# Substitutions in a nanobody designed against IscX

The target is the Fe-S cluster assembly protein IscX from Bacteroidota: MNHFEPPIKWSDHEDVAMALYEKFGDDFTEAKIYRIRFTELIDWVLSLPNFEGTREQANEGHLEQIQAKWVYEWRDNQ

The starting nanobody, numbered sequentially along its chain: QLQLVESGGGLVQPGGSLRLSCEASGFTVSLYNMGWYRQAPGKQRELVAYIYRDGSIIYADSVKGRFTISRDNAKNTVYLQMNSLRPEDTAIYYCAKGSIKGGPGNPAYWGKGTPVTVSS

Computed backbone of the complex, before any changes:
């Protein structure tokens, strides 16, 4: 069986959030996560390893879900 | 929404085999640490087997050589192959999604469980 990292897309809110928590760790608390500007959040998601998506595919619904799931990942690791 | 659904439990005679399945939805199994745990009546829930994101595996001493954890990324499913079953293996078996910092002792999310009874 070939080894591969499965791609993650804008709709994979939990997987994107996990990747963001893994990258930023506890430096981003709940309040900080919700204050991130969407333009910055988009740049960070586009830079994630194995992310397959474009800037044009980003929308507020995806970004809000990603922020919410990122807070859950942070909480799950406290 | 995250969901873990265990299946494959049941009644089996000592020395028999069962394969438990844990189908995940809402996240991609291969990106996370995953584990199997069990809880016998009146006892604390204990680790059985744990597979790290990088593929490394640990087992409880009581099941080494008899149980095998694996995953199938195409099915988004984690398995527990249980061979040479003993009455002491009787328990409710739970699948769990690991947390990055908590390790095997502190999983982030639990399935509903599937009962296994090993009896004559």
């Amino acid at each position: 069986m070939n080894h591969f990292e499965p791609p993650i897309k804008w709709s994979d809110h939990e997987d994107v959030a996990m990747a963001l928590y893994e990258k930023f760790g506890d430096d981003f608390t709940e309040a900080k996560i919700y204050r991130i500007r969407f333009t910055e959040l988009i740049d960070w998601v586009l830079s994630l390893p194995n992310f397959e998506g474009t800037r044009e595919q980003a929308n507020e619904g995806h970004l809000e879900q990603i922020q919410a799931k990122w807070v859950y990942e942070w909480r799950d690791n406290q | 929404q995250l969901q873990l659904v265990e299946s494959g439990g049941g009644l089996v005679q000592p020395g028999g085999s069962l394969r438990l399945s844990c189908e995940a939805s809402g996240f991609t199994v291969s990106l996370y640490n995953m584990g199997w745990y069990r809880q016998a009546p009146g006892k604390q829930r204990e680790l059985v087997a744990y597979i790290y994101r990088d593929g490394s595996i640990i087992y409880a001493d009581s099941v080494k050589g008899r149980f095998t954890i694996s995953r199938d990324n195409a099915k988004n499913t984690v398995y527990l192959q249980m061979n040479s079953l003993r009455p002491e293996d009787t328990a409710i078996y739970y699948c769990a999604k690991g947390s990055i910092k908590g390790g095997p002792g502190n999983p982030a999310y639990w399935g509903k469980g599937t009962p296994v009874t090993v009896s004559s």

Nothing here is measured in a lab: structures and outcomes alike are computer predictions.

## Candidate 1

Q: What do p.Thr28Asn and p.Leu31Phe do in the binder's CDR1 loop, given that the starting design has no reliable placement on the target?

A: The candidate scores below the starting design, which remains the incumbent. Its placement is also uncertain, so no contacts explain the drop.

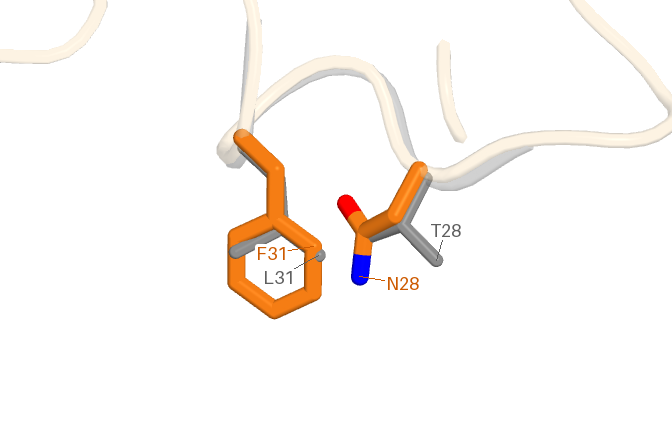
Binder p.Leu31Phe and p.Thr28Asn, with the old binder laid onto the new pose; close-ups show old side chains gray, new ones orange and target residues blue, though none is near enough here. These views use one predicted model apiece and draw its polar contacts as dashes; some don't hold up in repeat predictions, and the text doesn't count them.

## Candidate 2

Q: How does the same unplaced binder respond to p.Phe27Tyr in CDR1 and p.Ser99Asn in CDR3?

A: The pair is expected to hurt and is dropped. Adding a hydroxyl and an amide yields no dependable pose, leaving the cause unknown.

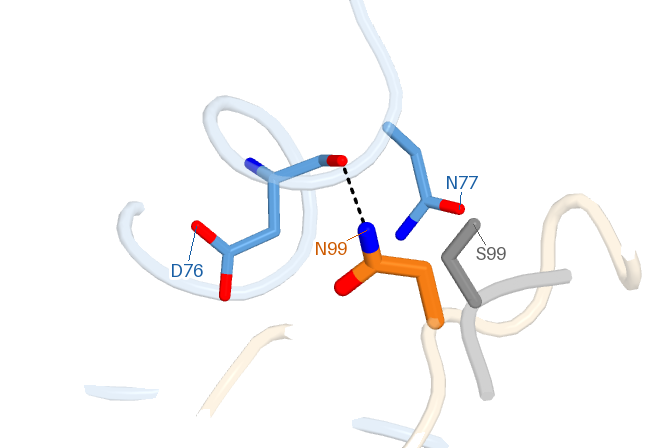
Binder p.Ser99Asn beside target Asp76 and Asn77.

## Candidate 3

Q: What about p.Tyr32Arg in CDR1 and p.Gly102Lys in CDR3, where neither old residue has established contacts?

A: This candidate scores far above the start and becomes the incumbent. A definite pose emerges, with binder Arg32 lying against target Met18 and forming a salt bridge to target Glu73. Binder Lys102 hydrogen-bonds to the target's Asp76 backbone and rests on its Asn77. Two added positive charges plausibly suit this acidic surface, though their contributions cannot be separated.

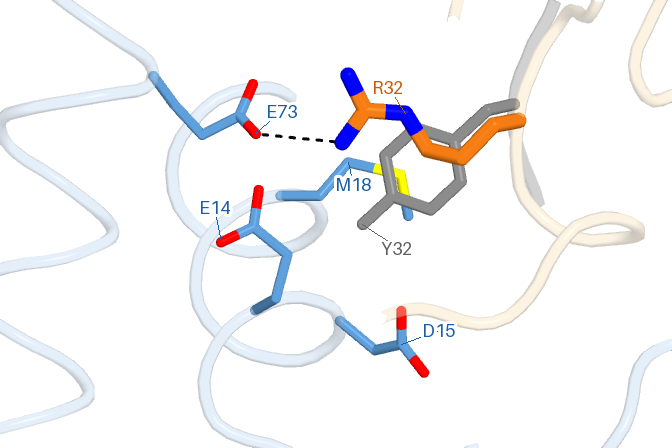
Binder p.Tyr32Arg among target Glu14, Asp15, Met18 and Glu73.

## Candidate 4

Q: In CDR1, Gly26 grazes target Glu14, while Arg32 meets target Met18 and Glu73. What follows from p.Gly26Leu and p.Arg32Lys?

A: They are expected to hurt greatly, and the pose becomes uncertain. Lysine keeps the charge, so arginine's broad, flat guanidinium group may matter. Alternatively, replacing the flexible glycine may strain the loop.

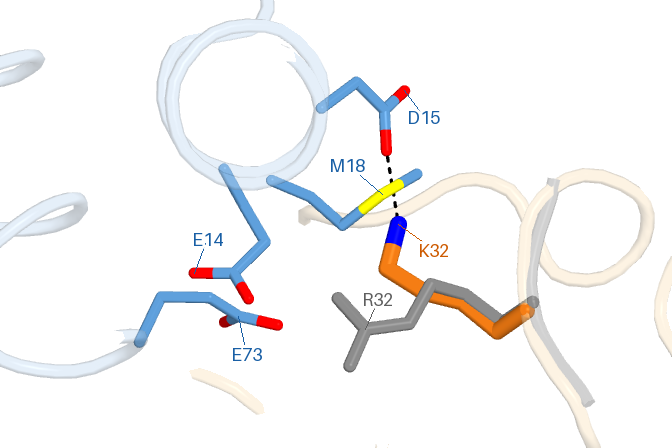
Binder p.Arg32Lys with target Glu14, Asp15, Met18 and Glu73.

## Candidate 5

Q: CDR2's Gly55 has no consistent partner, and CDR3's Ile100 sits on target Met18, Tyr21 and Glu22. How do p.Gly55Asp and p.Ile100Leu fare?

A: The candidate scores about level with the incumbent and is not kept. Leu100 covers the same three residues, suggesting that this patch accepts either hydrophobic isomer. Asp55 only brushes target Asn2, and binder Leu31 loses contact with target Pro6.

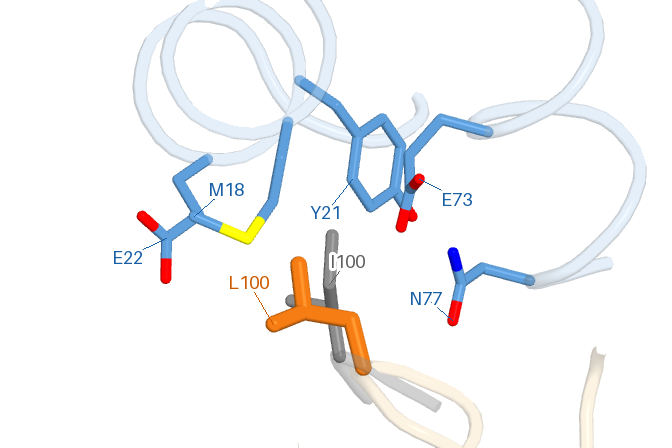
Binder p.Ile100Leu near target Met18, Tyr21 and Glu22.

## Candidate 6

Q: What happens with p.Ile100Val and p.Lys102Val, when the isoleucine covers that same patch and the lysine meets target Asp76 and Asn77?

A: The result scores far below the incumbent, with no trustworthy pose. Valine may be too short at position 100, and at 102 it offers neither charge nor a side-chain hydrogen bond. Either could be responsible.

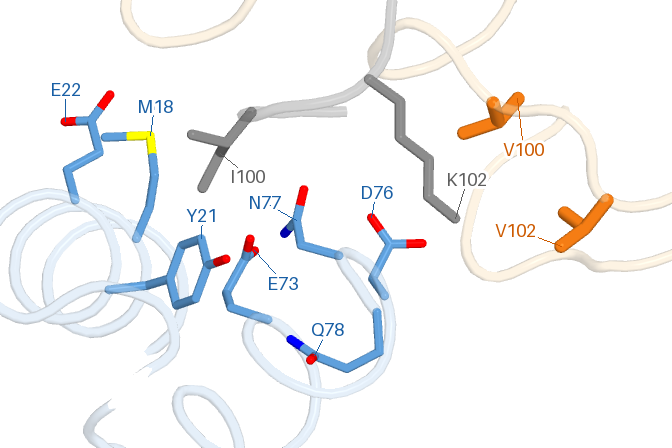
Binder p.Ile100Val and p.Lys102Val laid onto the earlier pose, near target Met18, Tyr21, Asp76 and Asn77.

## Candidate 7

Q: Binder Gly26 skims target Glu14, and binder Arg32 engages target Met18 and Glu73. What do p.Gly26Asn and p.Arg32Tyr bring?

A: Together they are expected to hurt badly. The binder loses its defined placement, perhaps because tyrosine cannot form arginine's salt bridge. As in candidate 4, the simultaneous loss of Gly26 clouds that reading.

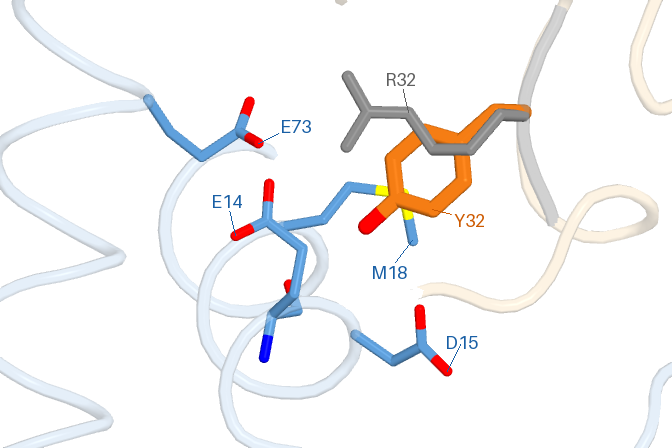
Binder p.Arg32Tyr laid onto the earlier pose, with target Glu14, Asp15, Met18 and Glu73.

## Candidate 8

Q: In CDR3, Ser99 hydrogen-bonds to target Asn77 and Ala108 just reaches target Asp76. What is the effect of p.Ser99Thr and p.Ala108Ser?

A: They are expected to help, and both enter the incumbent. Thr99 and Ser108 each settle against target Asp76, although the Ser99 hydrogen bond goes, as does a salt bridge from binder Lys97 to target Glu14. Slightly larger side chains bearing hydroxyls may fit more snugly around the aspartate.

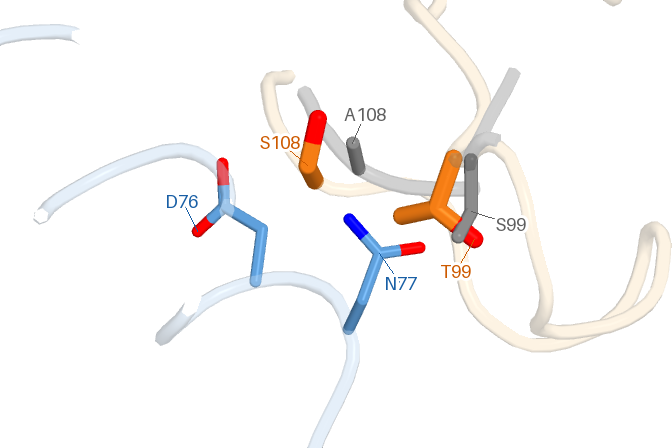
Binder p.Ser99Thr and p.Ala108Ser beside target Asp76 and Asn77.

## Candidate 9

Q: CDR1's Ser30 grazes target Pro6, while CDR3's Ile100 lies on target Met18, Tyr21 and Glu22, its backbone hydrogen-bonded to target Asn77. What of p.Ser30Val and p.Ile100Met?

A: This pair scores above the incumbent and is carried forward. Val30 now presses on target Pro6, as does the binder's framework Asn73, and Met100 keeps the isoleucine's contacts. Valine probably suits the nonpolar proline ring better than serine does, but flexible methionine may also contribute.

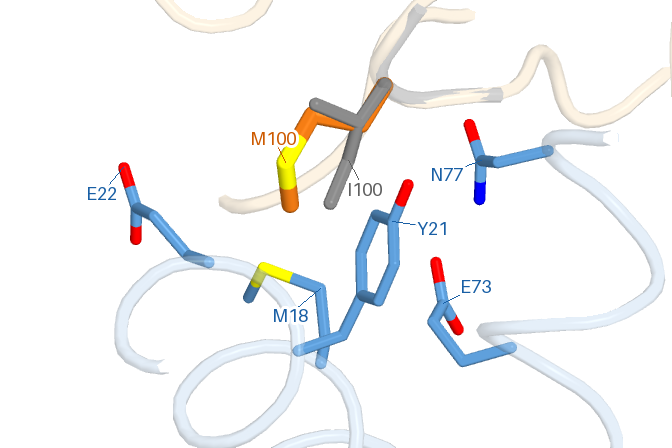
Binder p.Ile100Met with target Met18, Tyr21, Glu22 and Asn77.

## Candidate 10

Q: Binder Leu31 touches target Glu5, Asp15 and Met18. Its neighbour Arg32 now forms salt bridges with target Glu14 and Glu73, also contacting the Glu14 backbone and Met18. How do p.Leu31His and p.Arg32Tyr compare?

A: They score far below the incumbent. His31 trades target Met18 for Pro6. Tyr32 keeps the backbone bond and Met18 contact and hydrogen-bonds to target Asp15, but both salt bridges vanish. That loss is a likely cause, even though binder Lys97 regains target Glu14; the more polar histidine may add to it.

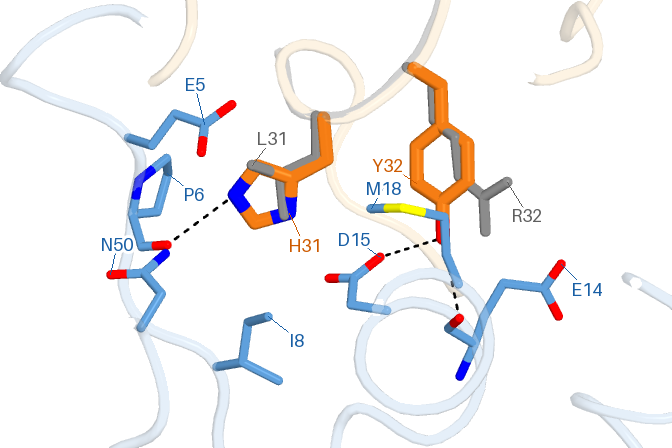
Binder p.Leu31His and p.Arg32Tyr among target Glu5, Pro6, Glu14, Asp15 and Met18.

## Candidate 11

Q: CDR3's Lys101 contacts target Tyr21 and Asn77 and forms a salt bridge with target Asp26, while binder Ser108 rests on target Asp76. What do p.Lys101Ile and p.Ser108Arg do?

A: The combination is expected to hurt severely. Ile101 retains only Tyr21, and Arg108 still meets Asp76. Binder Thr28 and Asn73 stop packing against target Pro6, and binder Thr99 leaves Asp76. Net charge is unchanged, which suggests that the location of a charge, or the room available for it, matters.

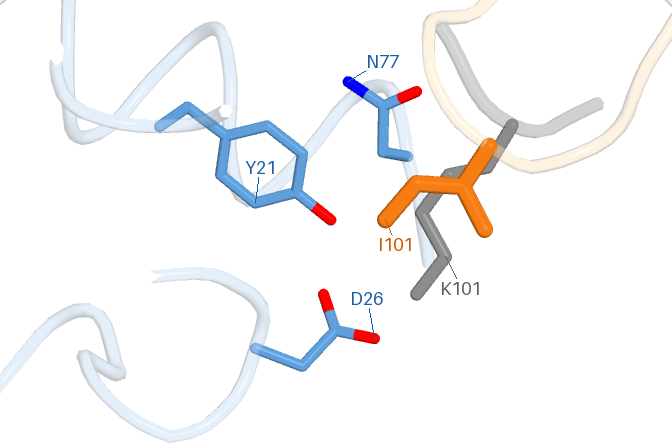
Binder p.Lys101Ile beside target Tyr21, Asp26 and Asn77.

## Candidate 12

Q: In CDR1, Phe27 leans on target Glu14 and Val30 on target Pro6. Where do p.Phe27Arg and p.Val30Leu lead?

A: The candidate scores far below the incumbent and cannot be placed reliably. Extra positive charge near a glutamate is evidently no guarantee. The phenyl ring may support the loop's shape, or leucine may crowd the proline.

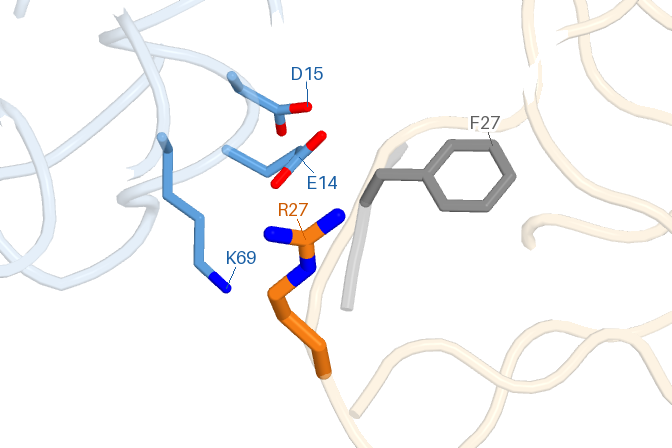
Binder p.Phe27Arg laid onto the earlier pose, near target Glu14, Asp15 and Lys69.

## Candidate 13

Q: Binder Phe27 meets target Glu14, while binder Thr28 touches target Pro6 and hydrogen-bonds to target Asp15 through backbone and side chain. What about p.Phe27Tyr and p.Thr28Val?

A: These substitutions are expected to hurt greatly, leaving no dependable pose. Valine resembles threonine in shape but lacks the hydroxyl, so a lost bond to Asp15 is a plausible cause. Tyrosine's added hydroxyl could also fit poorly.

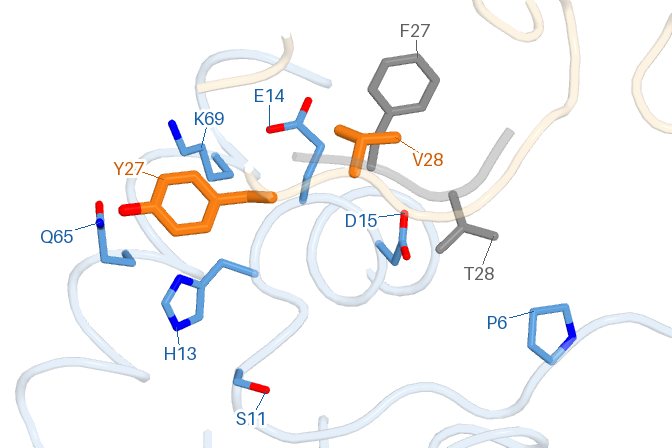
Binder p.Phe27Tyr and p.Thr28Val laid onto the earlier pose, with target Pro6, Glu14 and Asp15.

## Candidate 14

Q: Binder Gly26 brushes target Glu14, and CDR2's Arg53 forms salt bridges with target Glu5 and Glu22 while lying on Met18. How do p.Gly26Lys and p.Arg53His fare?

A: They score below the incumbent. Lys26 still only skims Glu14, and His53 finds no lasting partner. Target Pro6 gains binder Leu31 but loses binder Thr28 and Asn73. Histidine, shorter and mostly neutral, probably cannot span the two glutamates.

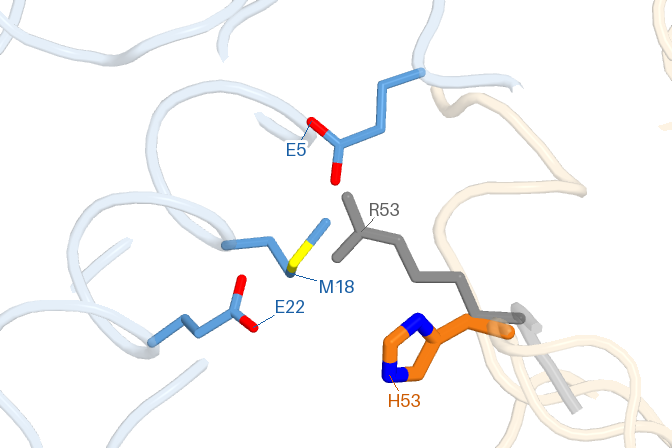
Binder p.Arg53His with target Glu5, Met18 and Glu22.

## Candidate 15

Q: What comes of p.Phe27Val and p.Lys102His, replacing the ring on target Glu14 and the lysine at target Asp76 and Asn77?

A: The pair scores far below the incumbent, and its placement is unresolved. A smaller side chain may undermine CDR1, while histidine lacks lysine's reach and dependable charge. No contacts are available to distinguish these explanations.

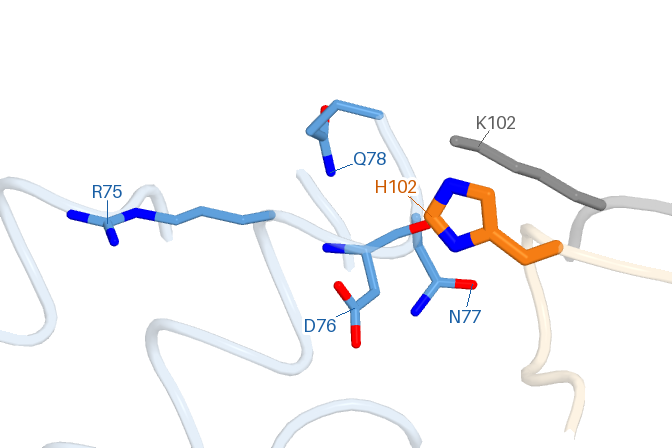
Binder p.Lys102His laid onto the earlier pose, beside target Arg75, Asp76, Asn77 and Gln78.

## Candidate 16

Q: And if p.Phe27Val, at target Glu14, accompanies p.Arg53Asn, where the arginine spans target Glu5, Met18 and Glu22?

A: This is expected to hurt heavily, again without a reliable pose. Neutral asparagine cannot supply the salt bridges. However, every candidate that replaces Phe27 does worse, always alongside another substitution, so the ring's loss may share the blame.

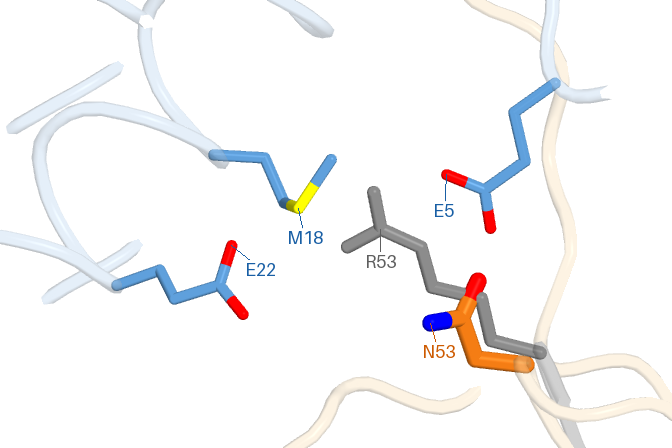
Binder p.Arg53Asn laid onto the earlier pose, near target Glu5, Met18 and Glu22.

## Candidate 17

Q: In CDR3, Met100 covers target Met18, Tyr21 and Glu22, whereas Asn106 has no regular contact. What do p.Met100Arg and p.Asn106Glu change?

A: The candidate scores below the incumbent. Arg100 gains a salt bridge to Glu22 but gives up Met18, and Glu106 stays unengaged. Binder Lys102 adds a hydrogen bond to the target's Gln78 backbone, while binder Asn73 leaves target Pro6. Covering Met18 may be worth more than the new polar bonds, or the acidic target may repel Glu106.

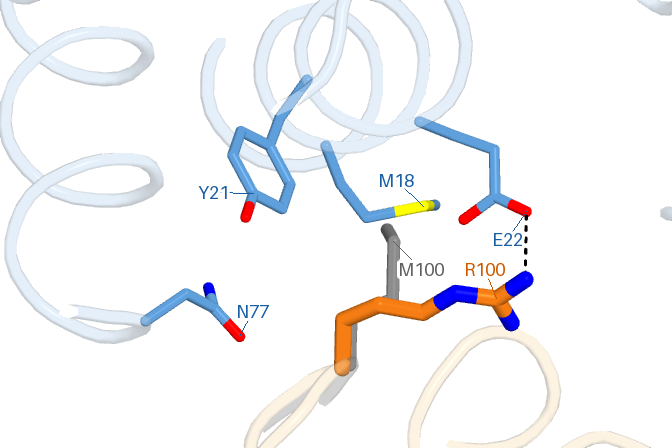
Binder p.Met100Arg among target Met18, Tyr21, Glu22 and Asn77.

## Candidate 18

Q: Binder Met100 occupies that same patch, and binder Lys102 holds target Asp76 and Asn77. What if p.Met100Ile and p.Lys102Gly restore the starting residues?

A: Reverting both is expected to hurt greatly. Ile100 keeps the methionine's contacts and adds target Glu73, but Gly102 loses the Asp76 bond and scarcely reaches Asn77. Binder Lys101 leaves target Tyr21 and gains a bond to the Asn77 backbone. Because isoleucine serves in earlier incumbents, the missing lysine is the likelier cause.

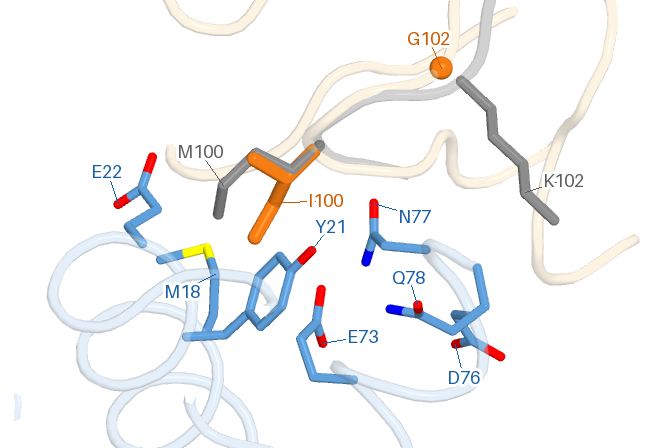
Binder p.Met100Ile and p.Lys102Gly with target Met18, Tyr21, Glu73, Asp76 and Asn77.

## Candidate 19

Q: How do p.Arg53Val and p.Lys102Ile perform in place of the arginine at target Glu5, Met18 and Glu22 and the lysine at target Asp76 and Asn77?

A: They score far below the incumbent. Val53 merely grazes target His3, and Ile102 keeps Asn77 without the bond to Asp76. Binder Leu31 replaces Thr28 and Asn73 on target Pro6, with Asn73 moving to target Phe4. Hydrocarbon side chains apparently cannot stand in for this pair of charges.

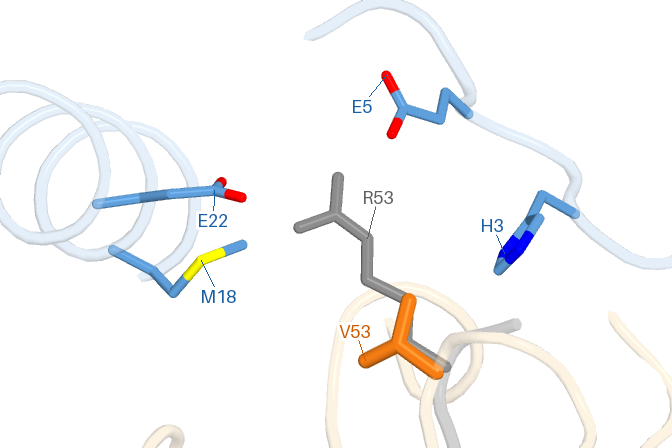
Binder p.Arg53Val near target His3, Glu5, Met18 and Glu22.

## What the predictions favor

The best design is candidate 9, which scores far above the start and has a confidently predicted interface. It carries p.Ser30Val, p.Tyr32Arg, p.Ser99Thr, p.Ile100Met, p.Gly102Lys and p.Ala108Ser.

Its sequence: QLQLVESGGGLVQPGGSLRLSCEASGFTVVLRNMGWYRQAPGKQRELVAYIYRDGSIIYADSVKGRFTISRDNAKNTVYLQMNSLRPEDTAIYYCAKGTMKKGPGNPSYWGKGTPVTVSS

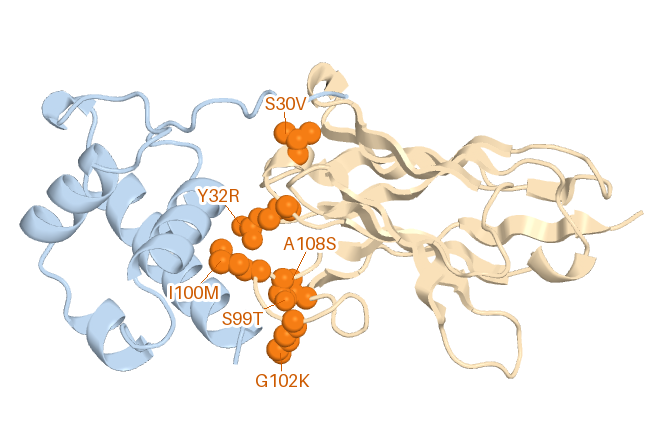
The final complex, with the target pale blue, the binder pale orange and side chains that differ from the start as orange spheres.

Substitutions come in pairs throughout, so preferences at single positions are inferences. The predictions favor long, positive binder side chains at specific sites: Arg32 for target Glu14 and Glu73, Arg53 for target Glu5 and Glu22, Lys101 for target Asp26, and Lys102 for the target's Asp76 backbone.

They also favor hydrophobic cover, with binder Leu31 and Met100 on target Met18 and binder Val30 on target Pro6. Isoleucine and leucine appear workable at position 100. Binder Phe27 seems best kept beside target Glu14, while small hydroxyl-bearing residues suit the aspartates: binder Thr28 at target Asp15, and binder Thr99 and Ser108 at target Asp76.

The predictions argue against shortening or neutralizing the four basic residues, replacing binder Gly26 or Phe27, and adding positive charge at the expense of existing packing.